# Designing a minibinder for calcium and integrin-binding family member 4-like

The target is calcium and integrin-binding family member 4-like, from Elasmobranchii.

Target sequence: MIDKSHRTWNRTDAYMPDTPRLTTCFALTFLTTIEIQHVHQKFMQLAGEVTDFKTQVITSAQVSSIPAIQVNPFKDQICKVFSWNKEGLFSFDEFLEMMSVFSENASLSVKADYAFRIYDLNGNDYIDQEDIRNIILRLTYGMMDETNISVLIHYILDEGDLNNDGMLSFSEFKNVIERSPDFQKSFTIRF

Starting binder: DDDDDEEFEELLPVLKQLRFIWNKIEKEAEENDDDDVLDYSIYFRLAILLLFASVIIRKMRRRSRRRRRYDDDDVDEFASFFSLLLRRFR

Predicted complex (target, then binder):
Amino acid sequence: MIDKSHRTWNRTDAYMPDTPRLTTCFALTFLTTIEIQHVHQKFMQLAGEVTDFKTQVITSAQVSSIPAIQVNPFKDQICKVFSWNKEGLFSFDEFLEMMSVFSENASLSVKADYAFRIYDLNGNDYIDQEDIRNIILRLTYGMMDETNISVLIHYILDEGDLNNDGMLSFSEFKNVIERSPDFQKSFTIRF
Amino acid sequence: DDDDDEEFEELLPVLKQLRFIWNKIEKEAEENDDDDVLDYSIYFRLAILLLFASVIIRKMRRRSRRRRRYDDDDVDEFASFFSLLLRRFR
Repeated sequence: MIDKSHRTWNRTDAYMPDTPRLTTCFALTFLTTIEIQHVHQKFMQLAGEVTDFKTQVITSAQVSSIPAIQVNPFKDQICKVFSWNKEGLFSFDEFLEMMSVFSENASLSVKADYAFRIYDLNGNDYIDQEDIRNIILRLTYGMMDETNISVLIHYILDEGDLNNDGMLSFSEFKNVIERSPDFQKSFTIRF
Repeated sequence: DDDDDEEFEELLPVLKQLRFIWNKIEKEAEENDDDDVLDYSIYFRLAILLLFASVIIRKMRRRSRRRRRYDDDDVDEFASFFSLLLRRFR
């Protein structure tokens, strides 16, 4: 039985005892001490009545009440990706990870990694045509007609699908993202 | 060469529809002039749509260089429109 408290099993290095070392690195690399304090203040504000400083959690509903997330058409995927056990609860470490990825200073590579996870709507580790269609529909409030959606999918894949399998791997997706340098700034929440 | 014409005829309607949708989103954002809500809702939507539009514009520009088209001004007009939107949401 895998112990949920040993999250290092999920990613890379069995010697890492915490939530992904990426979270710790993100906080040390991307956020200053002052910014971490602001994130902590926001976490406690969302929690409201705090019962225990070290064990406090907040819900996906509380996270989704943040204005920038509330209006995001991918708020469900954002909460799913950053809530490790997918039960809709965020520890401070998970909330800090989310805010670190969306911070202004997070690298394009880190943002692309999490964007890939958010946009992989069917969870198959690729961004396939169905995912791209649903992304377009969410972003356009369903206003884009089917003919234009099909054309857009075709040319996105023509640009990024280097092995012609009809899907974007992470490396192919990242390649497309790197050709749009404004993506990093646009994948940002100011707090 | 026929393939190049077909690509142009397919891509131009997509750019027109993206511009139309963008104009509706921008108008709605101006009517809901709450800076916190407006900033983040708009950023996520427009960033990805601008990514998609940039792919299309790059494809159309490669085609135009191969063919010398009288309507290259239309592609440049759309590119300028989307570039202005990028500046606004930076």

Every structure and effect on binding described here comes from computation, not experiment.

## S41V, R45I, L51Y, L84R

Is this mutant predicted to outperform the baseline, meaning the best design so far?

Result: No, it underperforms. In binder helix 2, R45 hydrogen-bonds to target Y141 and the R138 backbone, whereas I45 makes no lasting contact. V41 leaves target V71, and Y51 trades target V176 and S180 for E159. Position 84, in helix 3, stays uninvolved. The binder also shifts, obscuring individual effects.

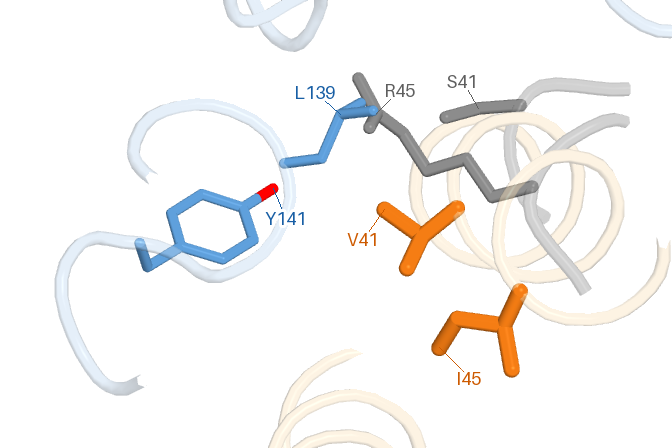
R45I and S41V near target L139 and Y141, with old side chains gray, new ones orange and target residues blue. These views use one predicted model apiece and draw its polar contacts as dashes; the text counts only contacts that most of the models share.

## E7M, L18R, Y43D, I48N

Do these substitutions push predicted affinity up or down?

Result: Far down. The mutant cannot be placed reliably. In the baseline, helix 1 residues E7 and L18 rest on target Y155 and M144, Y43 grazes target S186, and I48 nestles against target Y119, L139 and F183. Putting polar groups at hydrophobic positions 18 and 48 is a plausible cause.

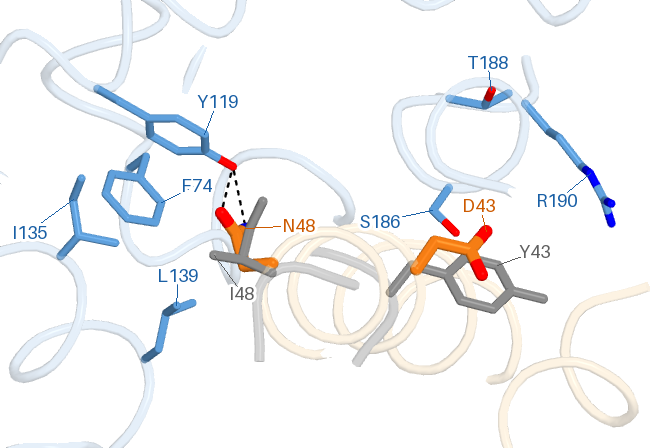
I48N and Y43D, with target Y119, L139 and S186.

## A47D, R62D

Where does this mutant land relative to the baseline?

Result: On par, by prediction. In helix 2, A47 lies against target S186, which D47 only brushes. D62 loses the salt bridge to target E159, suggesting that this pairing is dispensable. The baseline stays.

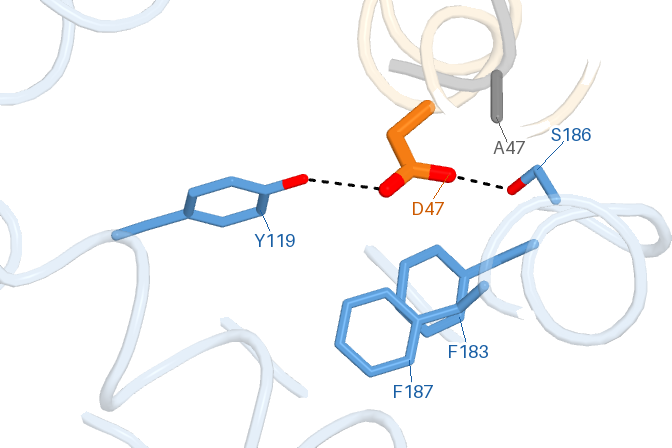
A47D beside target F183, S186 and F187.

## Y43F, F44L

How does this pair affect modelled binding?

Result: It probably matches the baseline, which is retained. F43 settles against target K185 and S186, while the smaller L44 keeps target N72 but loses F102, F187 and I189. The changes may offset each other, or the ring at 44 may matter little.

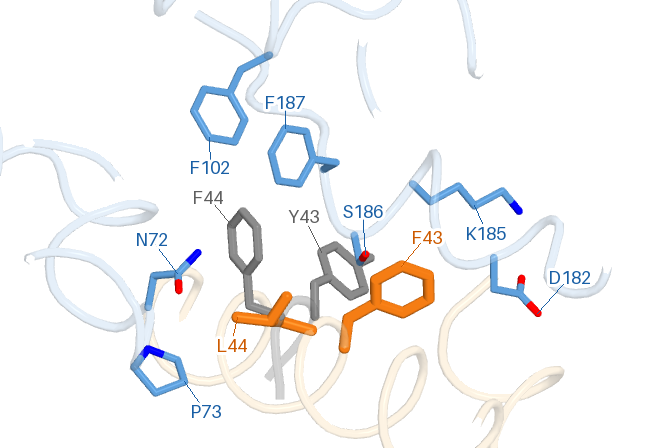
F44L and Y43F, with target N72, K185 and S186.

## E7T, Q17N, L18I, Y40F

What happens to predicted binding with these substitutions?

Result: It weakens. T7 hydrogen-bonds to target Y155, and I18 still touches target M144. The shorter N17 loses a hydrogen bond to the target M143 backbone. F40 gives up target R190 but reaches F102 and I189, among others. These contacts do not clearly explain the decline.

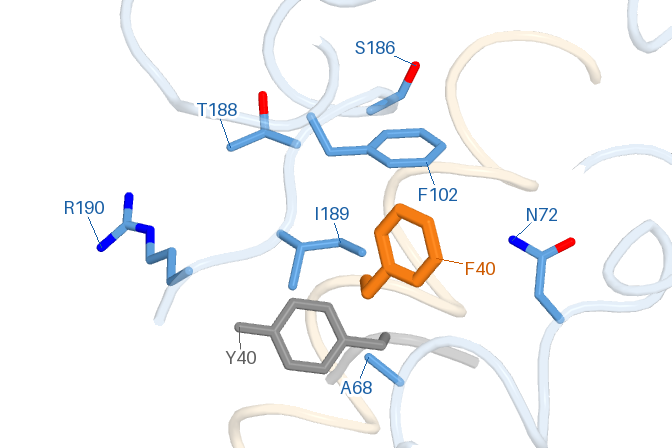
Y40F among target A68, F102, I189 and R190.

## V14L, L18E, I21A, I48W

Might this mutant be expected to bind more poorly?

Result: Yes, much more poorly, and no trustworthy arrangement emerges. In the baseline, V14, L18 and I21 form a hydrophobic stripe along helix 1, covering target M144. Adding charge and removing bulk could spoil that stripe, and tryptophan may crowd the site of I48 beside target L139.

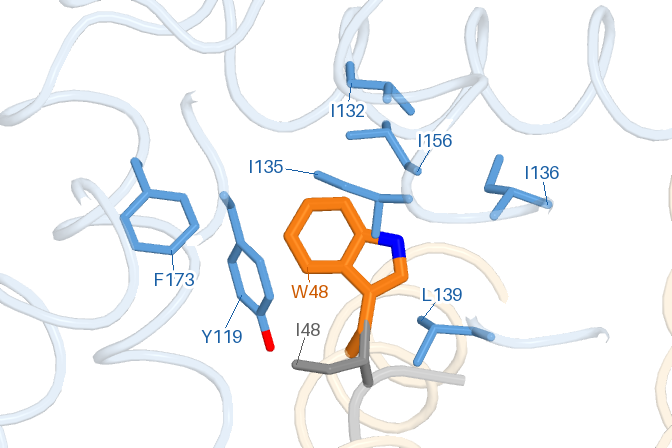
I48W, with target Y119, I135 and L139.

## Y40N, A47R

Is it correct to expect this mutant to outperform the baseline?

Result: Correct, and it becomes the new baseline. Y40 lay against target A68 and R190, whereas the compact amide of N40 hydrogen-bonds to the R190 backbone. R47 keeps alanine's contact with target S186. The new bond may help, though neither substitution is tested alone.

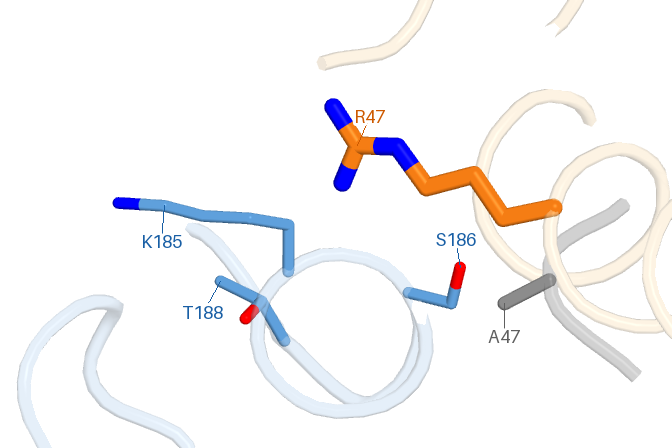
A47R near target K185, S186 and T188.

## F44N, R45V

Which way does this pair move predicted affinity?

Result: Down. N44 leaves phenylalanine's site among target N72, F74, F187 and I189, and only skims L139 and S186. V45 touches target Y141 but cannot form arginine's side-chain hydrogen bonds. Both positions lose their hold, with little apparent compensation.

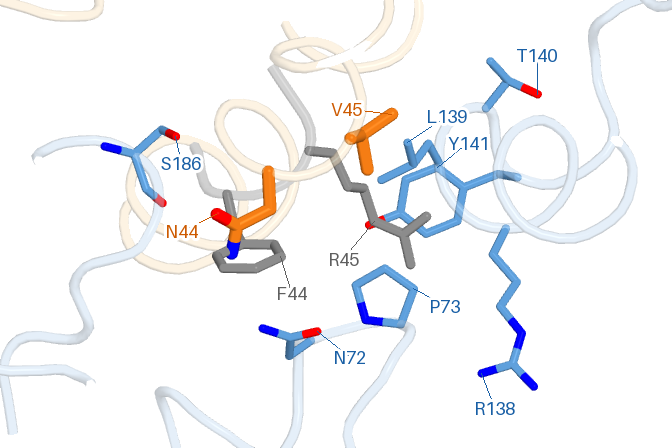
F44N and R45V, with target L139, Y141 and S186.

## N40R, L86F

Where does the prediction place this mutant against the baseline?

Result: Below it. R40 rests on target A68 and forfeits the hydrogen bond to the R190 backbone. In helix 3, F86 meets target D182 and K185 more fully than leucine does, apparently without making up the loss.

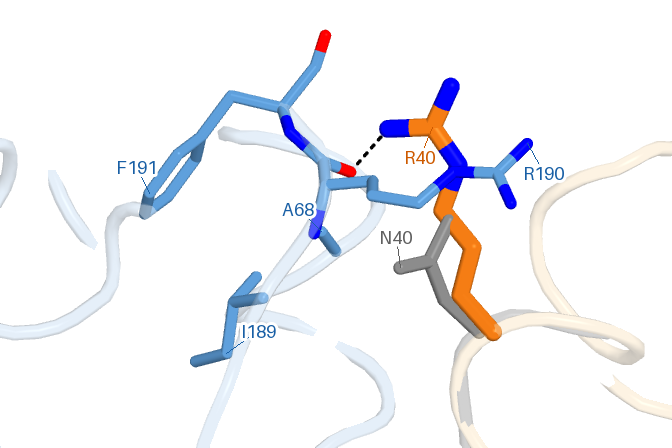
N40R near target A68 and R190.

## R58Q, K59L

How do these substitutions affect computed binding?

Result: The mutant probably underperforms the baseline. Helix 2 residues R58 and K59 form salt bridges with target E159 and D158, respectively. Q58 disengages, and L59 only grazes target Y155 and E159. Neutral side chains seem a poor match for this acidic patch.

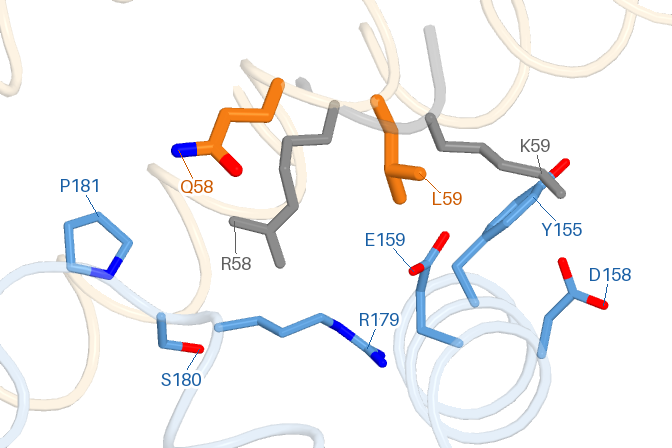
K59L and R58Q, with target Y155, D158 and E159.

## L11M, I25V, S41G, R58E

What becomes of predicted binding with this combination?

Result: It is roughly unchanged, and the baseline stays. In helix 1, M11 and V25 preserve contacts with target Y155 and Y141. G41 loses serine's hydrogen bond to the target V71 backbone, and E58 loses the salt bridge to target E159. This hints that K59 matters more than R58, although binder E28 gains a possibly compensating hydrogen bond to target Y141.

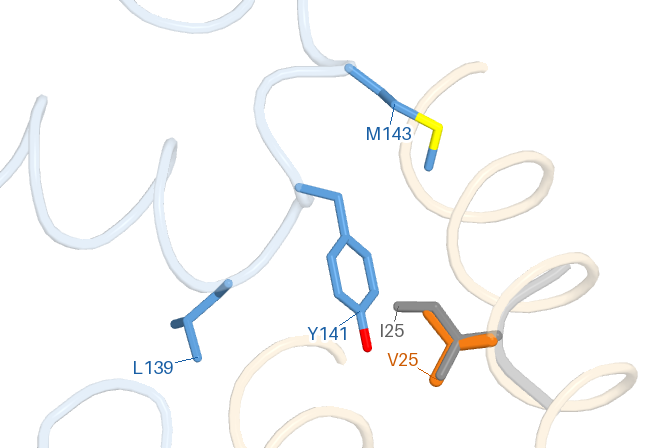
I25V beside target L139, Y141 and M143.

## F44N, R45V, L51M, L86F

Should poorer binding be expected from this mutant?

Result: No, it should be similar, so the baseline is kept. This time N44 hydrogen-bonds to the backbone of target S186 and T188. V45 retains target P73 and L139 without arginine's hydrogen bonds, M51 adds target S180 to F183, and F86 leans on target D182. F44N with R45V fares worse alone, so L51M, L86F or both appear to compensate.

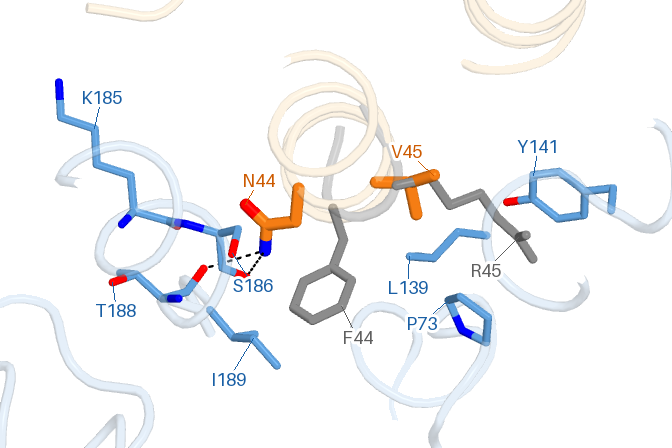
F44N and R45V, with target P73, L139, S186 and T188.

## L11Y, L51F

Is this mutant predicted to beat the baseline?

Result: No, it falls short. Y11 adds target V151 to its contact with Y155, while F51 swaps target F183 for S180. Nearby, binder L49 and F52 lose target T140 and I136. The rigid rings may disturb neighboring packing, consistent with the decline of the L51Y mutant.

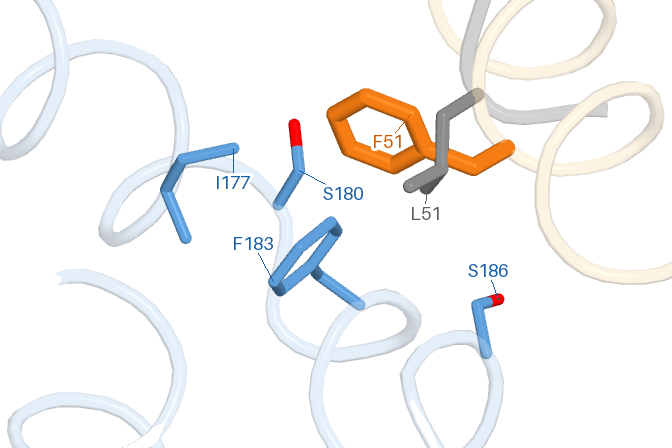
L51F near target S180 and F183.

## E10T, N40L

Does predicted affinity rise or fall with this pair?

Result: It falls. In helix 1, T10 keeps target V151 but loses glutamate's hydrogen bond to Y155. L40 lies against target A68 and V71 instead of bonding to the R190 backbone. As with N40R, losing the amide is a plausible cost.

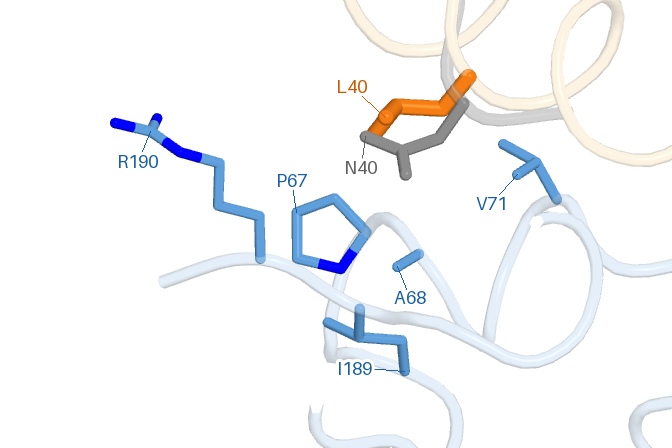
N40L among target A68, V71 and R190.

## Q17D, F44N

Where does this mutant stand relative to the baseline?

Result: Above it in the prediction, and both substitutions carry forward. D17 preserves glutamine's hydrogen bonds to target N148 and the D145 backbone. N44 exchanges aromatic packing for hydrogen bonds to the backbone of target S186 and T188, now with R45 intact. The amide may suit this stretch of backbone, but D17 could also contribute.

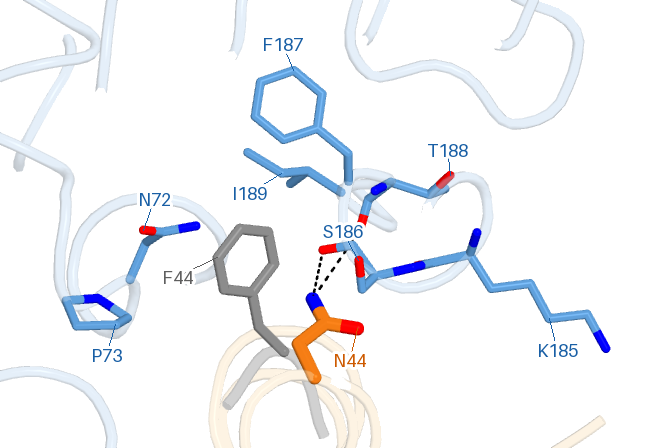
F44N beside target S186, F187 and T188.

## R45Y, I56K

What effect do these substitutions have on modelled binding?

Result: The mutant probably underperforms by a wide margin, and the binder shifts. R45 hydrogen-bonds to target Y141 and the backbone of R138 and L139, whereas Y45 scarcely reaches L139. Further along helix 2, K56 abandons isoleucine's packing against target L152 and Y155, a surface likely to disfavor charge.

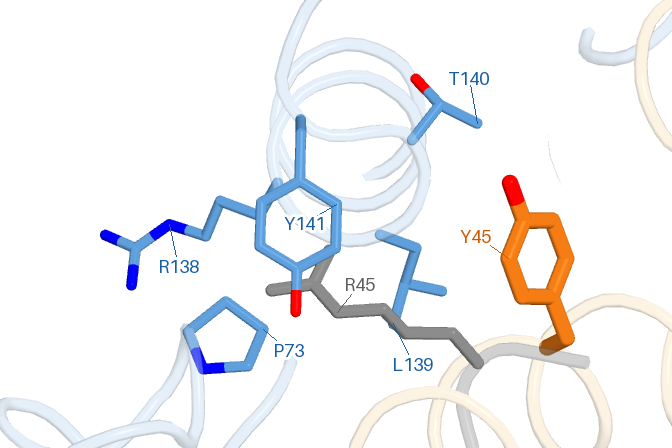
R45Y, with target R138, L139 and Y141.

## L18M, R45T

What happens to computed binding with this pair?

Result: It gets much weaker. M18 still meets target M144. T45 touches target P73 and L139 but makes none of arginine's hydrogen bonds, probably because it is too short. That is the clearer loss, though a cost from L18M cannot be excluded.

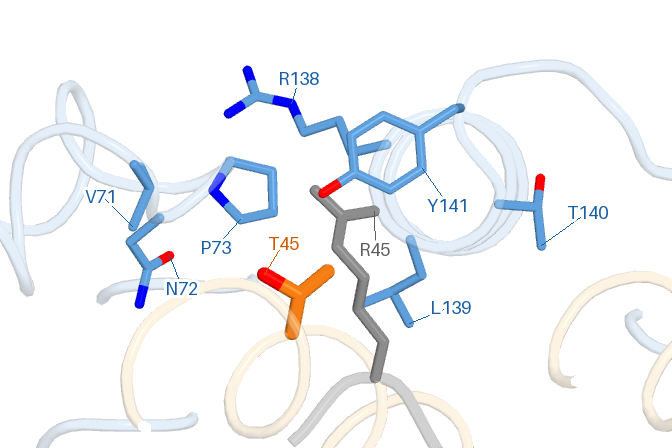
R45T near target P73, L139 and Y141.

## L11M, P13D, L50R, L84E

Might this mutant be expected to bind less well?

Result: No, it should bind better, and it replaces the baseline. In helix 2, L50 has no lasting target contact, whereas R50 forms a salt bridge with target D182, a plausible source of the gain. M11 stays on target Y155, D13 loses the backbone hydrogen bond to target N148, and position 84 remains uninvolved.

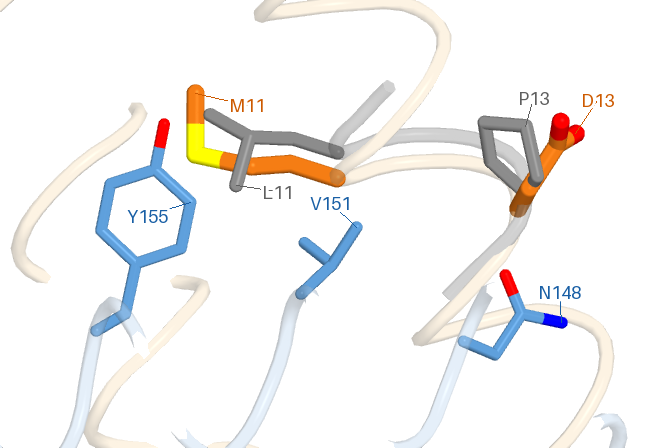
L11M and P13D, with target N148, V151 and Y155.

## What this target wants from a binder

The best design carries L11M, P13D, Q17D, Y40N, F44N, A47R, L50R and L84E. It is predicted to bind far better than the starting binder, with a confidently modelled interface.

Final binder: DDDDDEEFEEMLDVLKDLRFIWNKIEKEAEENDDDDVLDNSIYNRLRILRLFASVIIRKMRRRSRRRRRYDDDDVDEFASFFSELLRRFR

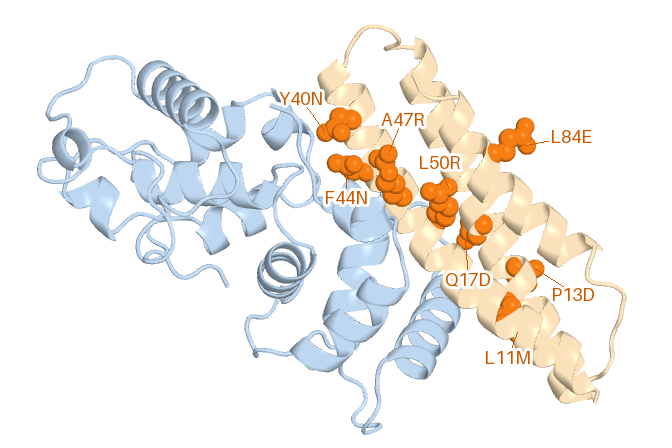
The final complex, with the target pale blue, the binder pale orange and side chains that differ from the start as orange spheres.

The predictions favor a hydrophobic core across two binder helices. V14, L18 and I21 cover the target around M144 and V151, while I48, F52 and I56 meet target L139 and L152. F52 is never substituted, so its role is inferred from contacts alone.

Around that core, they favor polar side chains with specific partners: asparagines at 40 and 44 for the target backbone from S186 to R190, arginine at 45 for target R138 to Y141, and positive charges at 50 and 59 for target D182 and D158. The salt bridges from binder 58 and 62 look more expendable.

Because substitutions come in groups, the cautions are inferences. The predictions argue against charge at binder positions 18 and 56, polar or very bulky residues at 48, and aromatic rings at 51. Above all, they discourage replacing R45: no mutant lacking it improves on its baseline, and only one keeps pace.